The target is ribosomal-protein-alanine N-acetyltransferase from Maritalea.

Target sequence: MDGQPLFESERLVFSTWTPDQLEDVFRLHDDEEVGRYLMGRAETREDAQKRMNEWAKHYAKFGFCKFRLTRKSDGAFIGRAGFGTHGPENTPELGYAILRSEWRKGYASEAAIAIRDWLFRETDHDFCWGFAYSANTPSIKILRSIGMEFTHTEIEPETNQELTFHKYTRDMWHG

Starting minibinder: SESDEESLSEGVYLFFWFAQLLRKAAKKNPEAQKLLEKFRKIAFSDDDKEAFSEFAKLFKEFKEEHPELFKEFQ

Here is the predicted structure of the unmutated complex.
């Protein structure tokens, strides 16, 4: 069973989640190489369930969440993309994770563009953050390539690693 | 128990469905806007079991009191 399709990019469908998709969430976030670029990973199916619960609650609360990505041509699960929250104001924070077997096919860039456009087309949010560890050059290049502007860096207390922040505002978005 | 686990799973699907319905409908319908605000308050709970339990009550009320909105998104 698929969730509700909400929007598309050239090759991808962005959908909500259904309970029977838990294994995809677990598989995506259990991968050690995928987890290297995320702020943590699911260790158990219980952790994956907590992620799905959180995404459902975010969609209700804020009108955004991380969406399920599937490929149009064959229906294959590709990853997730959308928005979490950052800071006490719960500002949208752009994020994505692509299955490792699907890397280097341009899906991350394609997804990042699509969720940026979706946010400003379908919600009333004024801006979003994008941030990645400073050593994550590929992710930073994607953020810049979709028009986000560098703002500052921060040190993440838990890891003592530097994060590089970018911002995209509604004034930048031209429809 | 098993019943609680099944309710949580169904709750995820219905949470998404109801959120999409209400956010779309609230643009033109004040009753949908009121329901959306009730739903958002439920979703702010830190306790997932409580949130999905309160949602079940709200969803039952919605189906009974707003059948036209329910039919629109079936």
């Amino acid at each position: 069973m698929d969730g509700q399709p909400l929007f598309e990019s050239e090759r991808l469908v962005f959908s909500t989640w259904t309970p029977d998709q838990l294994e995809d969430v677990f598989r995506l976030h259990d991968d050690e190489e995928v987890g290297r670029y995320l702020m943590g990973r699911a260790e158990t199916r219980e952790d994956a369930q907590k992620r799905m619960n959180e995404w459902a609650k975010h969609y209700a609360k804020f009108g955004f969440c991380k969406f399920r990505l599937t490929r149009k041509s064959d229906g294959a699960f590709i990853g997730r993309a959308g928005f979490g929250t950052h800071g006490p104001e719960n500002t949208p924070e752009l994020g994505y994770a692509i299955l490792r077997s699907e890397w280097r096919k341009g899906y991350a860039s394609e997804a990042a563009i699509a969720i940026r456009d979706w946010l400003f087309r379908e919600t009333d949010h004024d801006f979003c953050w994008g941030f990645a560890y400073s050593a994550n050059t590929p992710s930073i290049k994607i953020l810049r390539s979709i028009g986000m502007e560098f703002t500052h860096t921060e040190i993440e207390p838990e890891t003592n690693q530097e994060l590089t922040f970018h911002k995209y505002t509604r004034d930048m978005w031209h429809g | 128990s098993e019943s609680d686990e099944e309710s949580l799973s169904e709750g995820v699907y219905l949470f998404f469905w109801f959120a999409q319905l209400l956010r779309k409908a609230a643009k033109k319908n004040p009753e949908a806007q009121k329901l959306l605000e009730k739903f958002r308050k439920i979703a702010f709970s830190d306790d997932d079991k409580e949130a999905f339990s309160e949602f079940a009550k709200l969803f039952k009320e919605f189906k009974e009191e707003h059948p036209e909105l329910f039919k629109e998104f079936q």

Every structure and outcome here is a computational prediction, and none has been tested by experiment.

We begin with L8M, in the binder's first helix, and the modelled interface is essentially unchanged. Neither leucine nor methionine makes steady contact with the target here. We keep the starting design as the parent, the best design so far, against which the next candidate is judged.

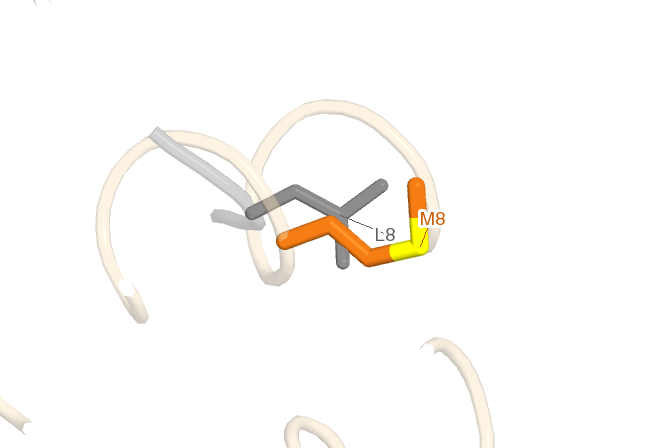
L8M, with no target residue near enough to draw; close-ups show the old side chain in gray, the new one in orange and target residues in blue. The close-ups each come from a single predicted structure, whose polar contacts are dashed; the text counts only contacts that most of the models share.

With R23H, further along that helix, the modelled interface improves greatly. Arginine hydrogen-bonds to the backbone of the target's Tyr59, Ala60 and Lys61, at the end of a helix, and rests against Gly63 in the loop beyond. Histidine keeps these contacts, except that it bonds to the backbone of Gly63 in place of Lys61.

Elsewhere, binder Lys27 gains a hydrogen bond to the backbone of target Glu122, while binder Val12 and Tyr13 let go of target Asn53 and Pro19, respectively. The shorter, stiffer histidine may let the binder settle differently against the helix end. This candidate becomes the parent.

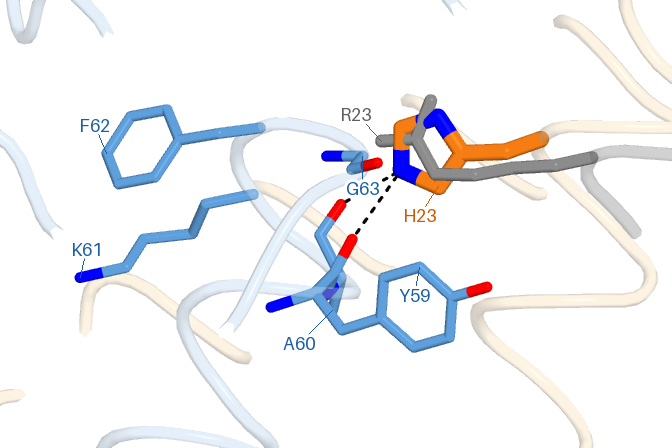
R23H beside target residues Tyr59 through Gly63.

Next comes F15V, also in the first helix, and the modelled interface deteriorates sharply. Phenylalanine lies against the target's Ala56 and Lys57, whereas valine reaches only Ala56. Neighbouring contacts shift too, with binder Ala43 losing target Lys57 and binder Phe44 losing target Phe62. The broad ring probably covers a stretch of target helix that valine is too small to span.

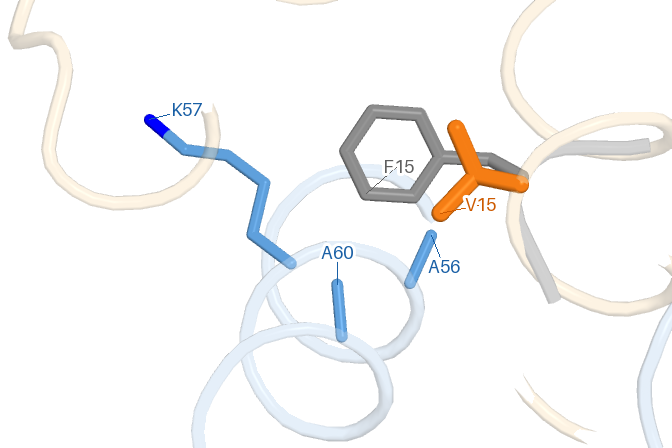
F15V with the target's Ala56, Lys57 and Ala60.

L8M returns on the parent carrying His23, and the modelled interface holds level. Neither side chain engages the target, and leucine stays.

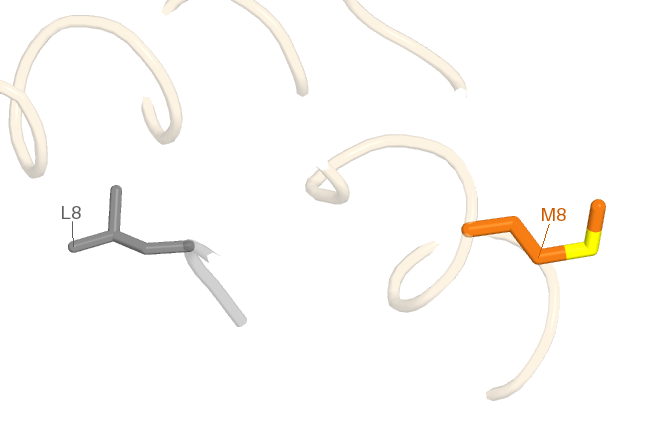
L8M, with the old binder overlaid on the new pose and no target residue in range.

Under Y13L, the modelled interface deteriorates. The binder's tyrosine, on the first helix, touches the target's loop residues Met1, Gly3 and Thr18. Leucine keeps Met1 and picks up Pro19 but loses the others, and binder Phe16 slips away from target Cys65. Tyrosine's longer, flatter side chain seems better suited to bridging these loops, so we keep it.

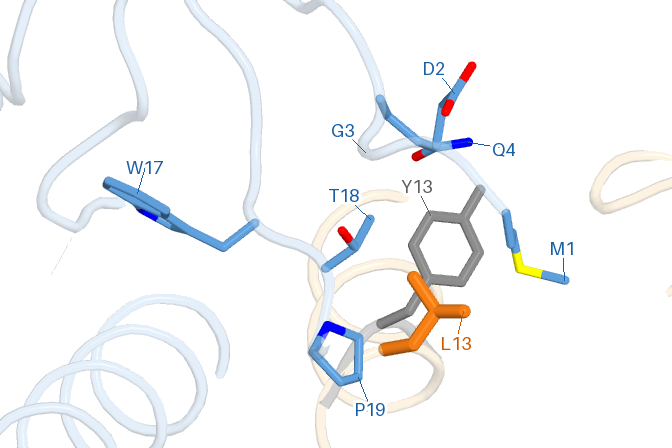
Y13L among the target's Met1 through Gln4 and Trp17 through Pro19.

The substitution F16D makes the modelled interface deteriorate severely. In the parent, Phe16 projects from the first helix into a largely nonpolar site formed by the target's Thr16, Trp17, Trp55, Ala56, Tyr59 and Cys65. With aspartate, no reliable bound arrangement emerges, so we cannot read off new contacts. Removing the ring and putting a charge in such surroundings is likely to be costly.

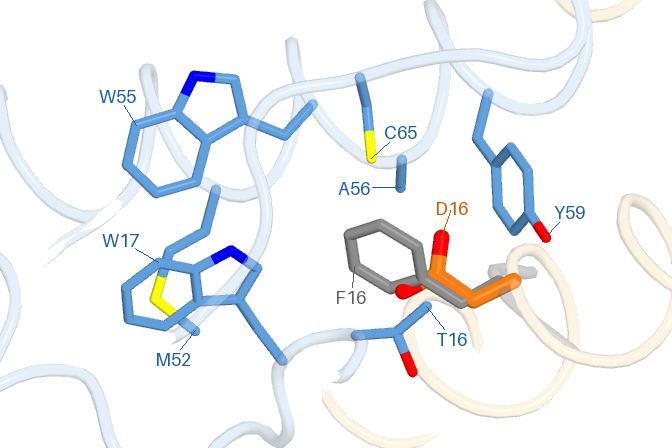
F16D at the target site that includes Trp17, Trp55, Ala56 and Tyr59.

One helical turn along we have A19G, where the modelled interface deteriorates heavily. Alanine's methyl group sits against the target's Tyr59 and Ala60, and the glycine variant cannot be placed on the target with confidence. Glycine removes that methyl and also tends to destabilize helices; either effect could be responsible.

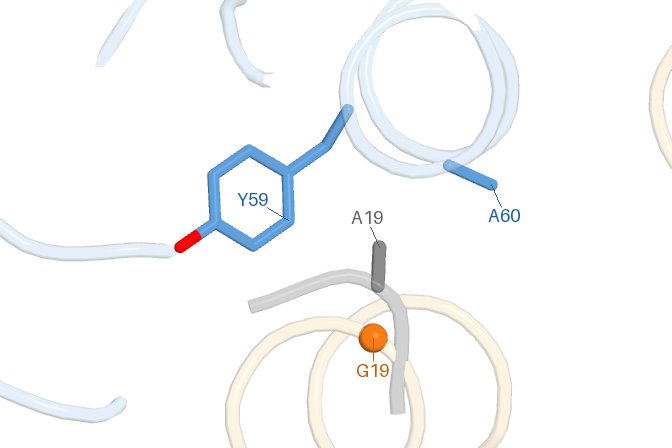
A19G next to the target's Tyr59 and Ala60.

For H23S, the modelled interface deteriorates by a wide margin. Histidine bonds to the target backbone at Tyr59, Ala60 and Gly63, but serine makes no lasting contact, and the link from binder Lys27 to target Glu122 disappears. Serine can form hydrogen bonds, yet it is apparently too short to reach these partners. Shortening the original arginine is therefore not enough by itself.

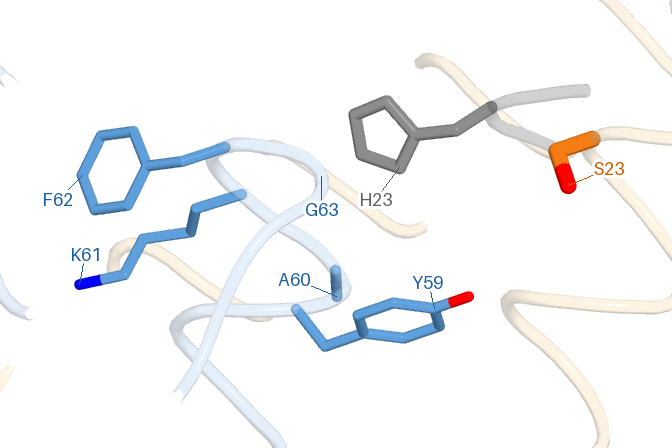
H23S facing the target segment from Tyr59 to Gly63.

Now take F16W: the modelled interface deteriorates drastically. Where phenylalanine nestles among the target's Trp17, Trp55 and Tyr59, tryptophan yields no dependable pose. It is aromatic too, so the likely problem is its bulk. Together with the aspartate result, this suggests a site that is selective about both size and polarity.

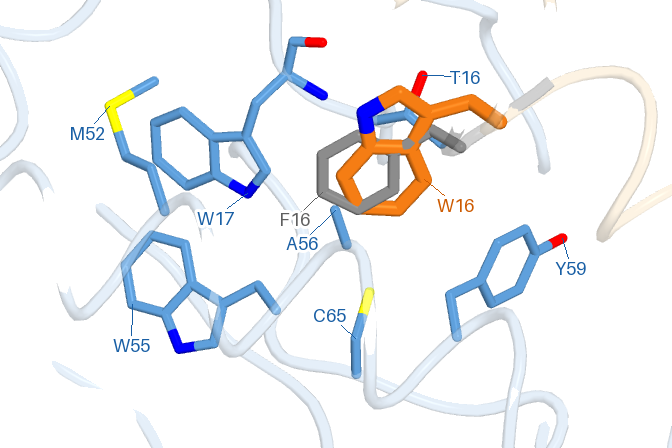
F16W with surrounding target residues, including Trp17, Trp55, Tyr59 and Cys65.

With Q20H, again in the first helix, the modelled interface improves. Glutamine hydrogen-bonds to the target's Gln4 and touches Leu6 and Tyr59. Histidine lies against all of them, and its hydrogen bond goes to Tyr59. A flat ring with polar nitrogens plausibly suits this mixed patch, offering both a packing surface and a bonding group. This candidate, carrying His20 and His23, is our new parent.

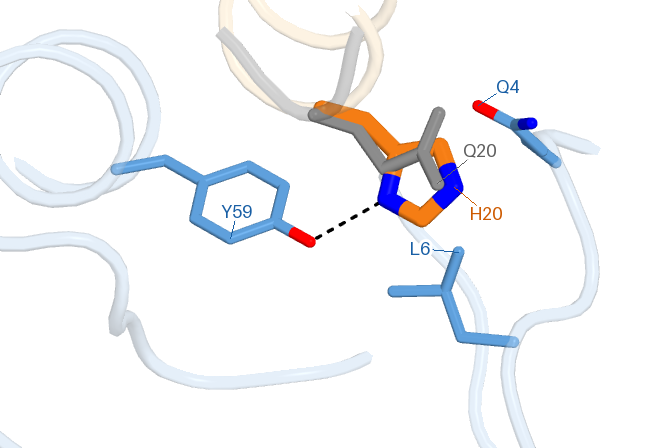
Q20H with the target's Gln4, Leu6 and Tyr59.

On this parent, L8M leaves the modelled interface about where it was. Position 8 still has no persistent contact with the target, and the substitution is not carried forward.

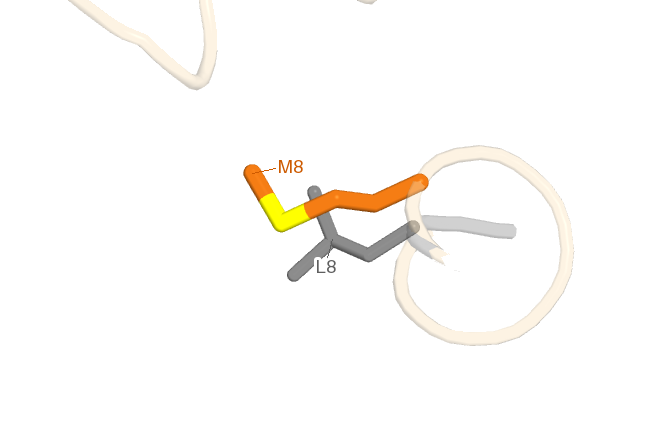
L8M, with no target residue close enough to appear.

H23R restores the original arginine, and the modelled interface deteriorates markedly. The hydrogen bond to the target's Gly63 backbone moves back to Lys61, and binder Lys27 loses target Glu122. Binder Val12 and Tyr13 regain target Asn53 and Pro19, without making up the difference. The earlier changes run in reverse, so the preference for histidine holds with His20 present.

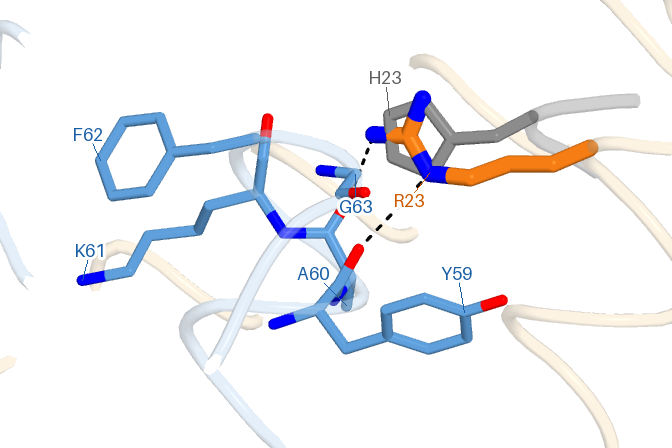
H23R near the target's Tyr59, Ala60, Lys61 and Gly63.

When V12A trims a side chain on the first helix, the modelled interface deteriorates substantially. Valine rests on the target's Met52, while alanine only grazes Asn53 and Ala56. Binder Ala43 also loses target Lys57. Although alanine generally favors helices, valine's extra nonpolar bulk seems to matter more here.

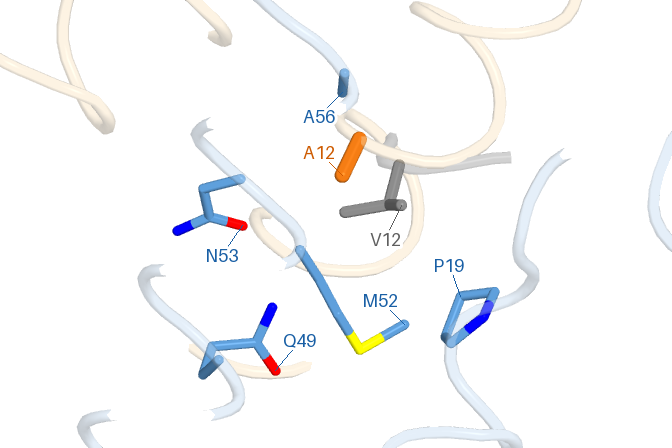
V12A with nearby target residues, including Met52, Asn53 and Ala56.

We move to the binder's third helix for D48H, and the modelled interface deteriorates strongly. Aspartate hydrogen-bonds to the target's Asn53 and forms a salt bridge with Lys57. Histidine merely leans on Lys57. Being mostly uncharged at neutral pH, it cannot supply the negative charge, and the loss of these polar interactions probably explains the result.

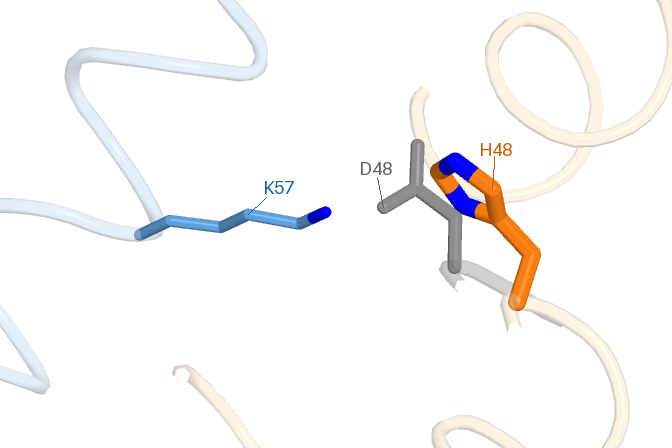
D48H beside target Lys57, with the old binder overlaid on the new pose.

Q74G, at the binder's C-terminus, makes no appreciable difference to the modelled interface. Neither glutamine nor glycine has a steady partner on the target, and the parent stands.

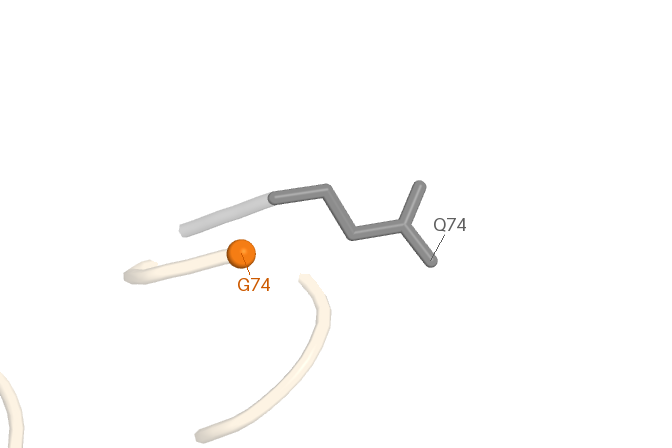
Q74G, with no target residue within drawing distance.

In the second helix we have F44E, and the modelled interface stays much the same. Phenylalanine lies on the target's Lys61 and Phe62, whereas glutamate only brushes Lys61 and forms no steady salt bridge. The contacts alone do not explain this tolerance, though the ring may simply contribute little. With no clear gain, Phe44 remains.

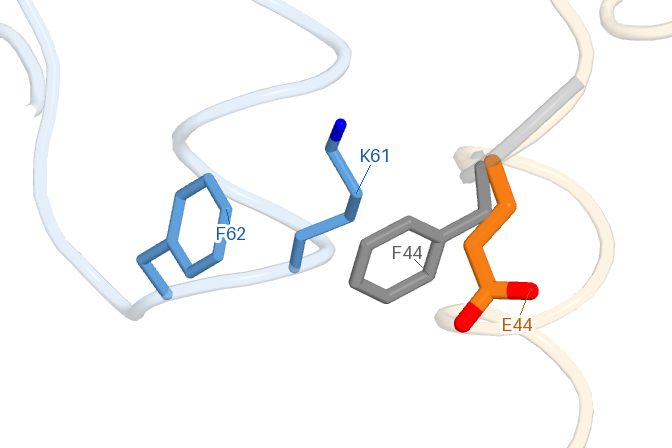
F44E alongside the target's Lys61 and Phe62.

K27E reverses a charge on the first helix, and the modelled interface deteriorates. Lysine donates a hydrogen bond to the backbone of target Glu122, whereas glutamate finds no stable partner. Binder His23 also loses its bond to target Gly63. A carboxylate cannot act as that donor and may be repelled by the Glu122 side chain, so lysine stays.

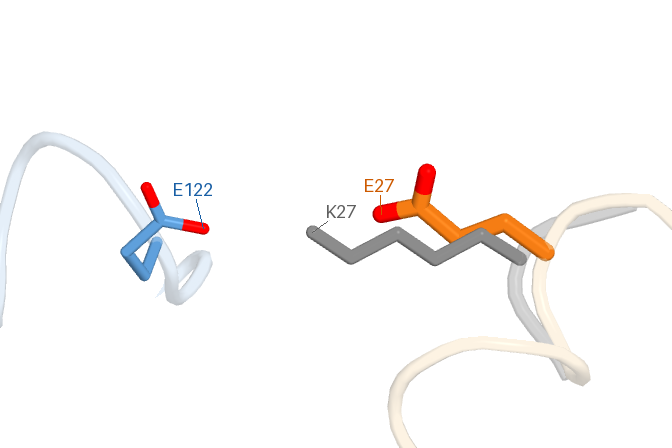
K27E with the target's Glu122.

The best design overall carries R23H and Q20H. Its modelled interface is greatly improved over the start and is predicted with confidence.

Final sequence: SESDEESLSEGVYLFFWFAHLLHKAAKKNPEAQKLLEKFRKIAFSDDDKEAFSEFAKLFKEFKEEHPELFKEFQ

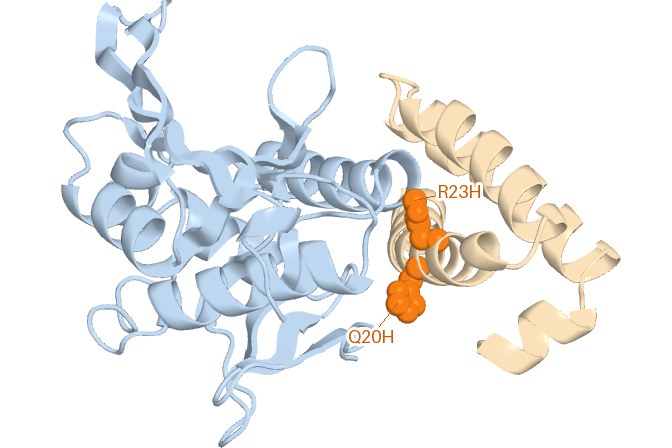
The final complex, with the target in pale blue, the binder in pale orange and the side chains that differ from the start as orange spheres.

So what does this target want? The predictions favor a binder whose first helix presents a closely fitted nonpolar face: Val12 against target Met52, Phe15 over target Ala56 and Lys57, Phe16 in the site lined by target Trp17, Trp55 and Tyr59, and Ala19 against target Tyr59 and Ala60. They also favor Tyr13 reaching the target's N-terminal loops.

Around that core, the preferred polar groups are His20 bonding to target Tyr59, His23 bonding to the backbone where the target helix ends, Lys27 reaching the backbone of target Glu122, and Asp48 pairing with target Asn53 and Lys57. Binder positions 8, 44 and 74 tolerate the substitutions tried.

The predictions argue against smaller side chains at binder positions 12, 13, 15 and 19, against aspartate or tryptophan at 16, and against arginine or serine at 23. They also disfavor reversing the positive charge at 27 or giving up the negative charge at 48.